Interviewer: The target is a ketosteroid isomerase-like protein from Sphingomonadales: MRHAEDLAGINAALACYVDGVNQRDAALWASSWDEEAEWRLFDPEPVRGREAIVAAWTAAMADFPFVVMHATQGQVLVEGDEAQGRSYTSEVAETADGRHLRVWGCYVDRYRKRNGVWRFSSRTFSILKSEDHSS

The starting antibody Fv is: VH: QVQLVQSGAEVKKPGSSVKVSCKASGGSFSLYRFNWVRQAPGQGLEWMGGILFLFDITNYAQKFQGRVTITADKSTSTAYMELSSLRSEDTAVYYCAREFYYGDAPVGGMDVWGQGTTVTVSS VL: QSVLTQPPSASGTPGQRVTISCSGSSSNTGLDGINWYQQLPGTAPKLLIYDNNKRPSGVPDRFSGSKSGTSASLAISGLQSEDEADYYCAALITKGRKTVFGGGIKLTVL

Co-folded model of the target and the binder:
Amino acid sequence: MRHAEDLAGINAALACYVDGVNQRDAALWASSWDEEAEWRLFDPEPVRGREAIVAAWTAAMADFPFVVMHATQGQVLVEGDEAQGRSYTSEVAETADGRHLRVWGCYVDRYRKRNGVWRFSSRTFSILKSEDHSS
Amino acid sequence: QVQLVQSGAEVKKPGSSVKVSCKASGGSFSLYRFNWVRQAPGQGLEWMGGILFLFDITNYAQKFQGRVTITADKSTSTAYMELSSLRSEDTAVYYCAREFYYGDAPVGGMDVWGQGTTVTVSS
Amino acid sequence: QSVLTQPPSASGTPGQRVTISCSGSSSNTGLDGINWYQQLPGTAPKLLIYDNNKRPSGVPDRFSGSKSGTSASLAISGLQSEDEADYYCAALITKGRKTVFGGGIKLTVL
């Protein structure tokens, strides 16, 4: 029963992330992140901390007048109040300067439970495939 | 009309530093890595490094690690490259070029280039 | 030793199809996509091909790219005198997100 509740909480964090993107809801998107989370974009350093992560995301979203994200939870391993796993994304995006993109990605994720709530403690994104449909 | 306009030519003495600017206009800036690529007379293109402007993330070619500093000023949409301890072999044209990033991966190559900045190092 | 190797020169006559090559080593797992750049004399480089075979808007369809294993090719059909230029391949090395250029190939139109 506890394992099923943990999996449901982890799925809820992913749902907040995805719905935050699709509804352009920064508060909902921010709720998916642990306060001390890391968003790993490039070597050598991640973006550190929820506040910085949300600021960066908000600025980036201004360059996507249209975006839709679908995600599927992959395999997850839960160990106490920590978890790790993968999730897979499918995105359609239009950029402010006229790019039309279809992107399939994979997140390698770590999660942490604090006060009964699961959130991302780190996310590392990589592209599996992209298509540029700009004319 | 996206444009990258670079600062003017420089003549420098060995041992000094040079700072080249690259001002972007007419388009999106935040999701791009701004690359610095140099070309010595009669030679090929050589990547020096770049900065992903939104996240302030830099990457440097190993050859230039410790001598090059790449920075950006979001308020002016301007990237900078500073090369220190100049030698005669640093005489080159220095280009900036933007490259779109989606997450951690480039998409679409270096699609817009600046006009180039000639740096001459002579005693 | 260069990560991307190009022959130093190539030539053709107007109307011909020419192919320009770019070879990486088998140890370069970061060759996710090859980009091609044209540099006319005295000018900045211009993007011709990205992601192995895609053309940006404004690049004529007589330019085409392909990749097989560690080897990439740029083909120019219907060769014209204005195609006389230097051509560079480029790729990303994923560790450290570092870009590398090939040595360049000078194309002469006879």

Designer: All structures and outcomes here come from computation, not experiment.

Interviewer: Numbering each chain sequentially, with target residues unprefixed, take H:I57K and H:D104N. The starting antibody has no reliable pose to show contacts. Should this mutant bind worse?

Designer: No, it should bind far better, and it becomes the baseline. H:Lys57 grazes Glu45, while H:Asn104 lies against Leu41 and Phe42 and hydrogen-bonds to the Phe125 backbone. A neutral amide may suit these greasy surroundings better than a carboxylate, though neither mutation is isolated.

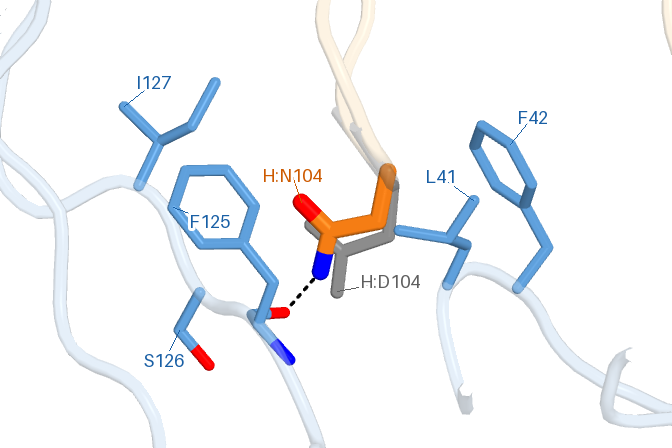
H:D104N near Leu41, Phe42 and Phe125, with the old side chain gray, the new orange and the target blue. Here and below, any dashes link polar atoms that lie close in one sampled model; the text counts only contacts that most of the models share.

Interviewer: H:Leu54 touches Ala59 and Ala60, and H:Tyr101 touches Phe42. Do H:L54I and H:Y101V enhance affinity?

Designer: No, predicted affinity is greatly diminished, and no dependable pose emerges. Valine may be too short to replace the ring beside Phe42, or isoleucine's branching may fit poorly.

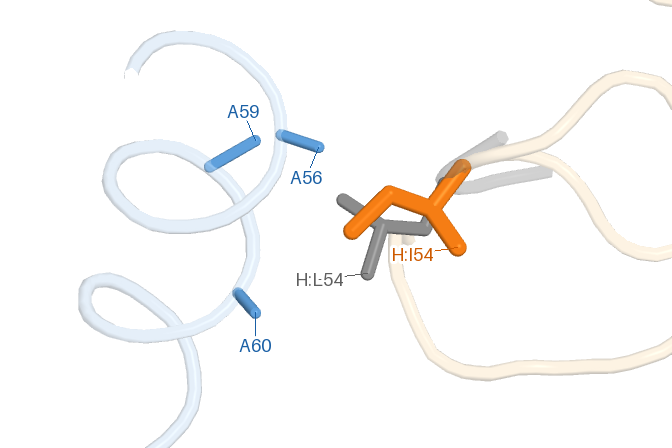
H:L54I beside Ala56, Ala59 and Ala60.

Interviewer: H:Leu31 contacts Ala60, Asp63 and Phe64. Should H:L31I, with H:Y101H beside Phe42, leave binding intact?

Designer: Expect a large change for the worse. Without a credible pose, contacts cannot explain why.

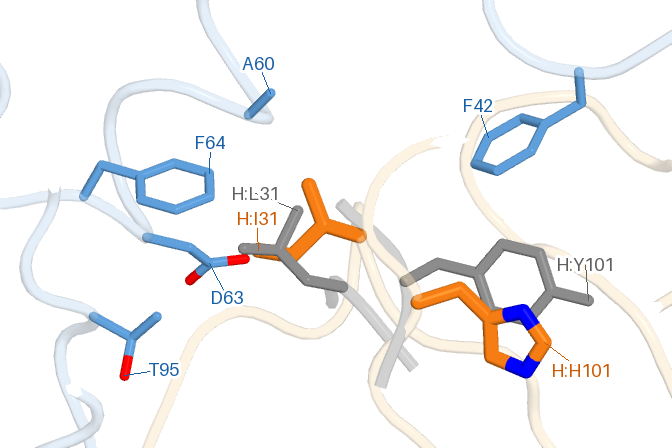
H:L31I and H:Y101H near Phe42, Ala60, Asp63 and Phe64.

Interviewer: H:K57I and H:N104D restore the original residues by Glu45 and Leu41, while L:T94N replaces one without lasting contact. Is the hold tighter?

Designer: Seemingly not; the modelled grip loosens sharply and the pose becomes uncertain. That supports the value of the first pair, although L:T94N could contribute.

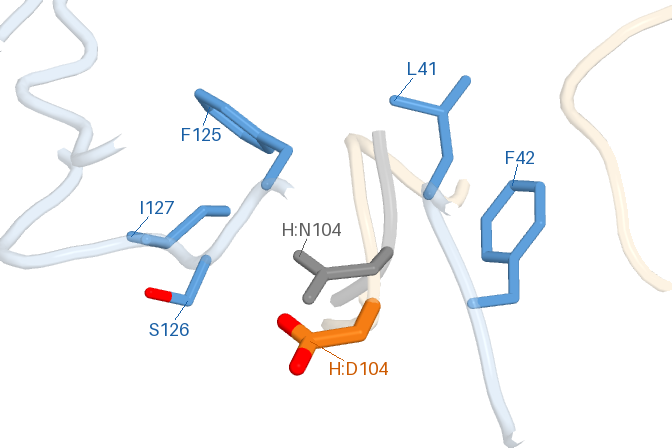
H:N104D near Leu41, Phe42 and Phe125.

Interviewer: H:Arg98 salt-bridges Asp97 but sits near the like-charged Arg99. H:Tyr102 nestles among Phe64, Leu101, Val103 and Ile127, hydrogen-bonding to Glu91. Would H:R98G with H:Y102R be preferred?

Designer: No, predictions strongly favor the baseline, and the mutant finds no convincing placement. Glycine cannot form the salt bridge, and arginine probably suits the largely hydrophobic pocket poorly.

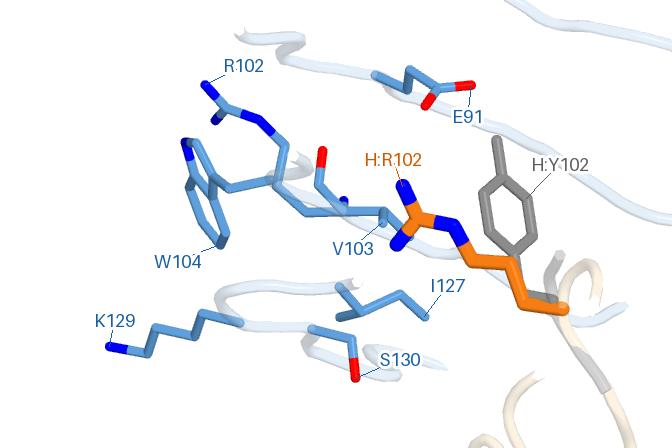
H:Y102R laid onto the baseline pose, near Glu91, Val103 and Ile127.

Interviewer: H:Val107 only skims Arg99, Leu101, Ser130 and Asp132. What happens with H:V107I?

Designer: Predicted binding improves, making this the baseline. H:Ile107 rests against Ile127 and Ser130, so its extra carbon likely fills space that valine leaves open.

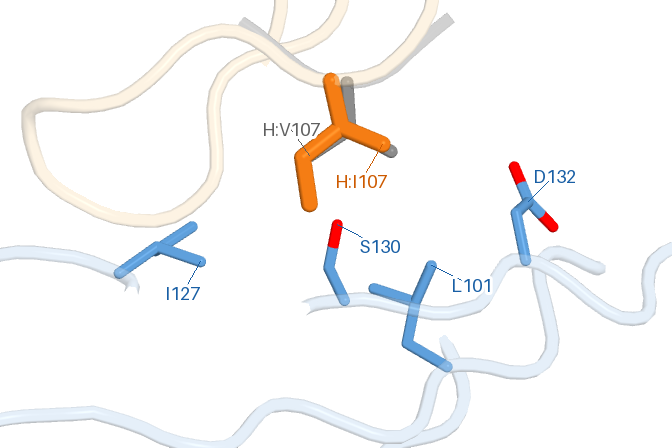
H:V107I among Leu101, Ile127, Ser130 and Asp132.

Interviewer: H:Ser30 hydrogen-bonds to Asp63, H:Phe55 touches Phe42 and Ala56, and H:Asp111 salt-bridges Arg99. Should H:S30N, H:F55V and H:D111Y weaken binding?

Designer: No, it should stay about the same, so the baseline stands. H:Asn30 keeps the Asp63 bond, H:Val55 retains only Phe42, and the salt bridge disappears, while H:Leu31 gains contact with Ala60. The lost contacts may be dispensable, or offset by gains.

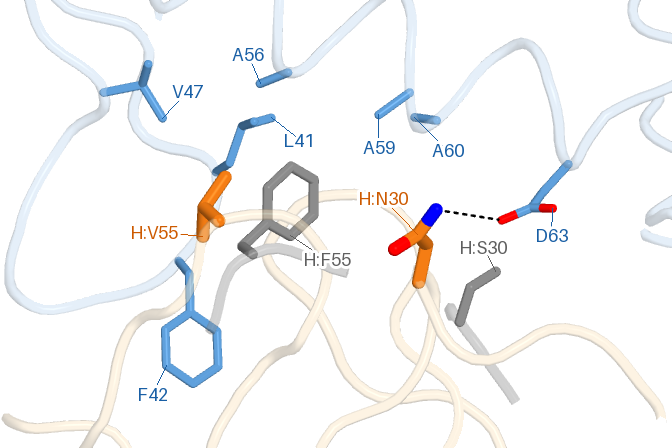
H:F55V and H:S30N near Phe42, Ala56 and Asp63.

Interviewer: H:Leu31 leans on Asp63 and Phe64, L:Tyr50 has no persistent contact, and L:Arg97 brushes Asp43. Do H:L31N, L:Y50W and L:R97Y enhance affinity?

Designer: Yes, computed affinity is enhanced, and all three join the baseline. H:Asn31 hydrogen-bonds to Asp63 and the Ala60 backbone, L:Trp50 reaches Glu131 and Asp132, and L:Tyr97 meets Phe42 and bonds to the Leu41 backbone. H:Lys57 also gains a salt bridge with Glu45. Better polar pairing and wider light-chain contact may both help.

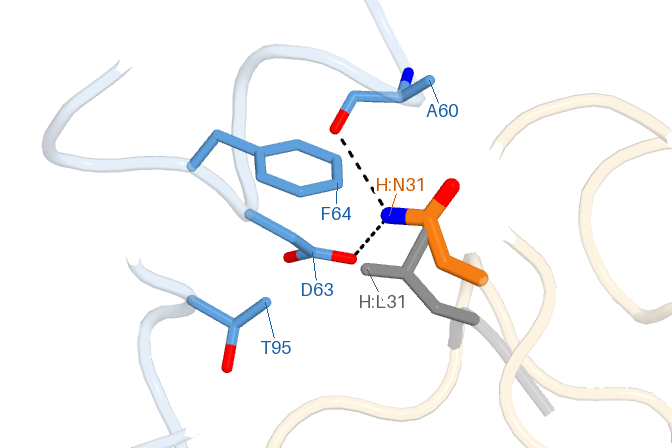
H:L31N beside Ala60, Asp63 and Phe64.

Interviewer: H:Gly27 has no stable contact, H:Phe100 lies against Phe64, Thr95, Arg99 and Leu101, and L:Tyr97 engages Leu41 and Phe42. Should H:G27S, H:F100W and L:Y97N leave binding intact?

Designer: They are predicted to make it much worse, with no trustworthy pose. Tryptophan may crowd its site, or losing the light-chain ring may matter.

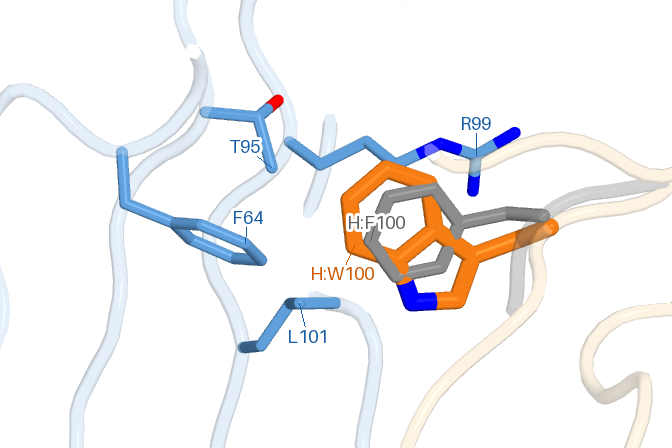
H:F100W laid onto the baseline pose, among Phe64, Thr95, Arg99 and Leu101.

Interviewer: H:Ser30 bonds to Asp63, and L:Lys54 just reaches Ser130. Does H:S30N with L:K54N hold more tightly?

Designer: Seemingly yes, in the prediction, and both enter the baseline. H:Asn30 hydrogen-bonds to the Ala59 backbone and, through its own backbone, to Asp63. L:Asn54 makes no lasting contact, and H:Lys57 loses its salt bridge. The added bond to the helix may help, but H:S30N also appeared in a mutant that made no difference, so credit is uncertain.

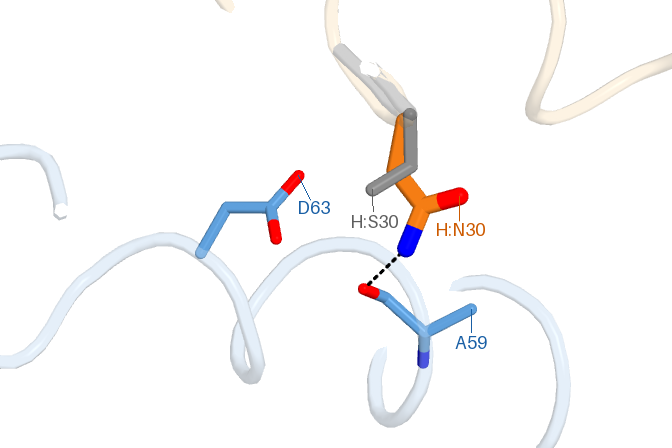
H:S30N beside Ala59 and Asp63.

Interviewer: H:Asn31 bonds to Ala60 and Asp63, while H:Phe100 and H:Tyr102 both contact Phe64 and Leu101. Would H:N31Y, H:F100Y and H:Y102K be preferred?

Designer: No, the baseline is expected to bind far better. The antibody shifts pose: H:Tyr31 meets Phe42, Val103, Ile127 and Ser130, H:Tyr100 bonds to Ser130, and H:Lys102 has no steady partner. The mutations probably remove anchors for the earlier orientation.

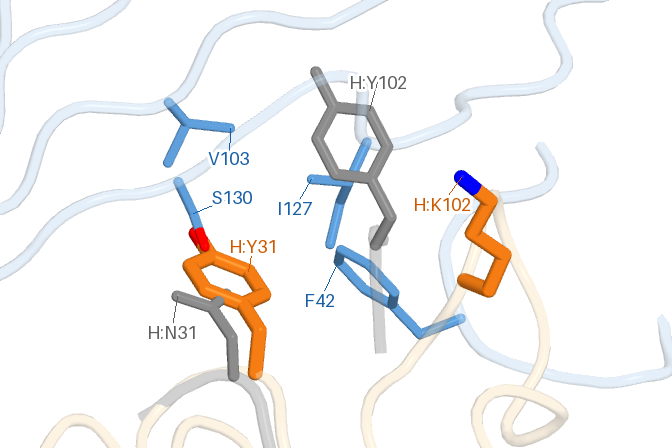
H:N31Y and H:Y102K with Phe42, Val103, Ile127 and Ser130, the old binder laid onto the new pose.

Interviewer: H:Tyr102 bonds to Glu91 amid Phe64, Leu101, Val103 and Phe125. What happens with H:Y102I alone?

Designer: Modelled binding gets much weaker. Isoleucine only grazes those hydrophobic residues and cannot bond to Glu91, and H:Asn104 loses its Phe125 bond. Hydrophobicity is apparently insufficient without tyrosine's reach or hydroxyl.

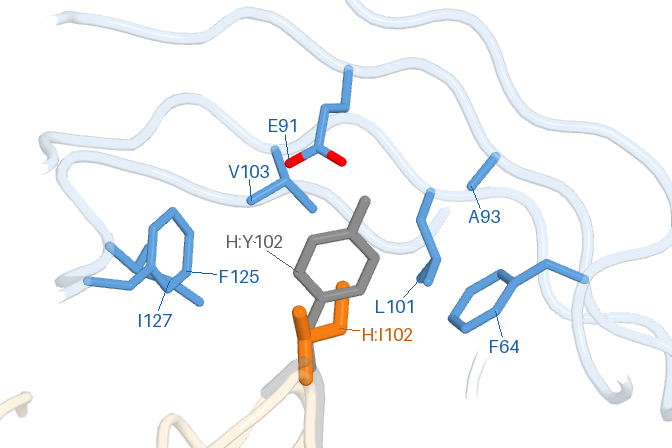
H:Y102I among Phe64, Glu91, Leu101, Val103 and Phe125.

Interviewer: H:Lys57 now touches Phe42, and L:Trp50 covers Glu131 and Asp132. Should H:K57L with L:W50T bind worse?

Designer: Yes, it should be far worse. H:Leu57 keeps the Phe42 contact, but L:Thr50 loses touch with the target and H:Asn30 loses both hydrogen bonds. Extra packing elsewhere on Phe42 does not compensate. Losing the broad tryptophan ring is a plausible, unisolated cause.

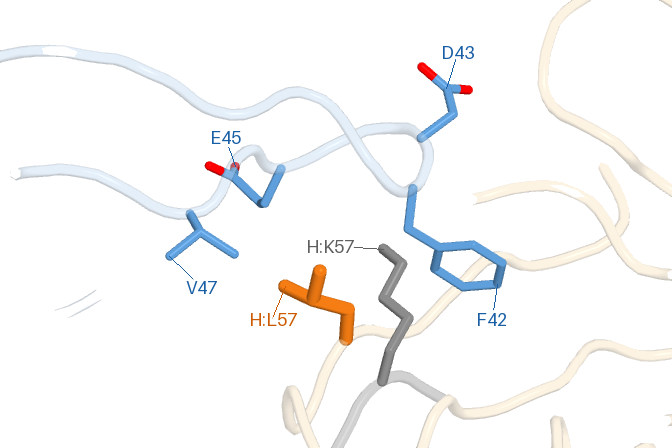
H:K57L near Phe42, Asp43, Glu45 and Val47.

Interviewer: H:Asn31 bonds to Ala60 and Asp63, and H:Leu52 rests on Phe42. Do H:N31I and H:L52D enhance affinity?

Designer: No, predicted affinity falls steeply. H:Ile31 touches Asp63, Phe64 and Thr95, but the hydrogen bonds from this position and H:Asn30 vanish. H:Asp52 scarcely reaches Phe42. Both swaps seem mismatched, putting grease against polar partners and charge against an aromatic ring.

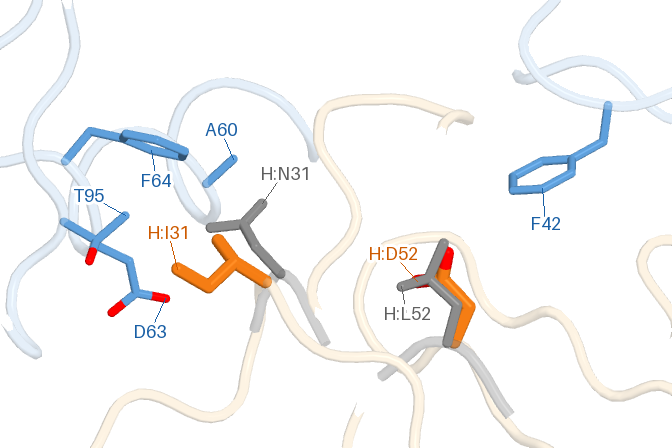
H:N31I and H:L52D near Phe42, Ala60, Asp63 and Phe64.

Interviewer: H:Leu54 sits on Ala59 and Ala60, and H:Tyr102 fills the pocket by Glu91. Should H:L54W with H:Y102L leave binding intact?

Designer: Expect it to worsen greatly. H:Trp54 contacts Ala56 and Ala59, while H:Leu102 keeps Phe64, Val103 and Phe125 but misses Glu91 and Leu101. H:Asn104 also loses its Leu41 bond. Removing tyrosine is again the likely cost, though H:L54W may add to it.

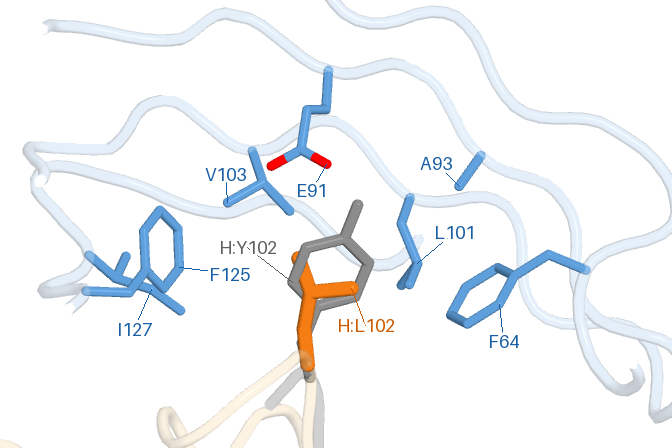
H:Y102L among Phe64, Glu91, Val103 and Phe125.

Interviewer: Which design is best overall?

Designer: The baseline carrying H:S30N, H:L31N, H:I57K, H:D104N, H:V107I, L:Y50W, L:K54N and L:R97Y has a confidently modelled interface and far better predicted binding than the start: VH: QVQLVQSGAEVKKPGSSVKVSCKASGGSFNNYRFNWVRQAPGQGLEWMGGILFLFDKTNYAQKFQGRVTITADKSTSTAYMELSSLRSEDTAVYYCAREFYYGNAPIGGMDVWGQGTTVTVSS VL: QSVLTQPPSASGTPGQRVTISCSGSSSNTGLDGINWYQQLPGTAPKLLIWDNNNRPSGVPDRFSGSKSGTSASLAISGLQSEDEADYYCAALITKGYKTVFGGGIKLTVL

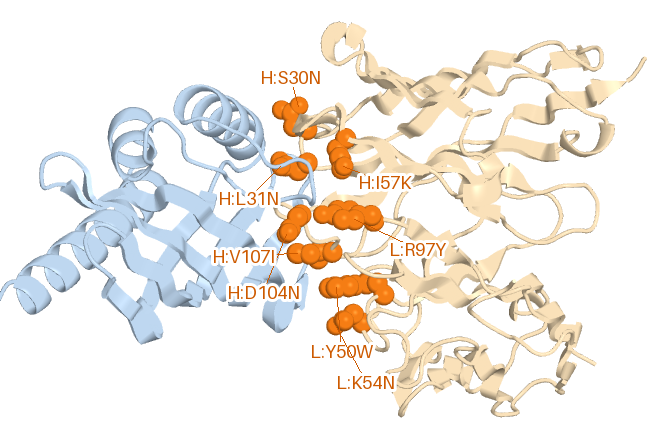
The final complex, with the target pale blue, the binder pale orange and mutated side chains as orange spheres.

Interviewer: What does this target want from a binder?

Designer: The predictions favor a third heavy-chain loop that fills the hydrophobic site while satisfying its polar groups. Single mutations support H:Tyr102, whose ring carries a hydroxyl to Glu91, and H:Ile107 against Ile127. Contacts and combined mutations suggest keeping aromatic H:Phe100 by Phe64 and neutral H:Asn104 bonded to the Leu41 and Phe125 backbones.

Around that core, they favor small amides, H:Asn30 and H:Asn31, along the helix bearing Asp63, nonpolar surfaces such as H:Leu52 and the L:Tyr97 ring on Phe42, and broad L:Trp50 over Glu131 and Asp132. They argue against aliphatic or positive replacements for H:Tyr102 and, from combined mutations only, against replacing H:Tyr101, enlarging H:Phe100 or placing acidic side chains beside Phe42.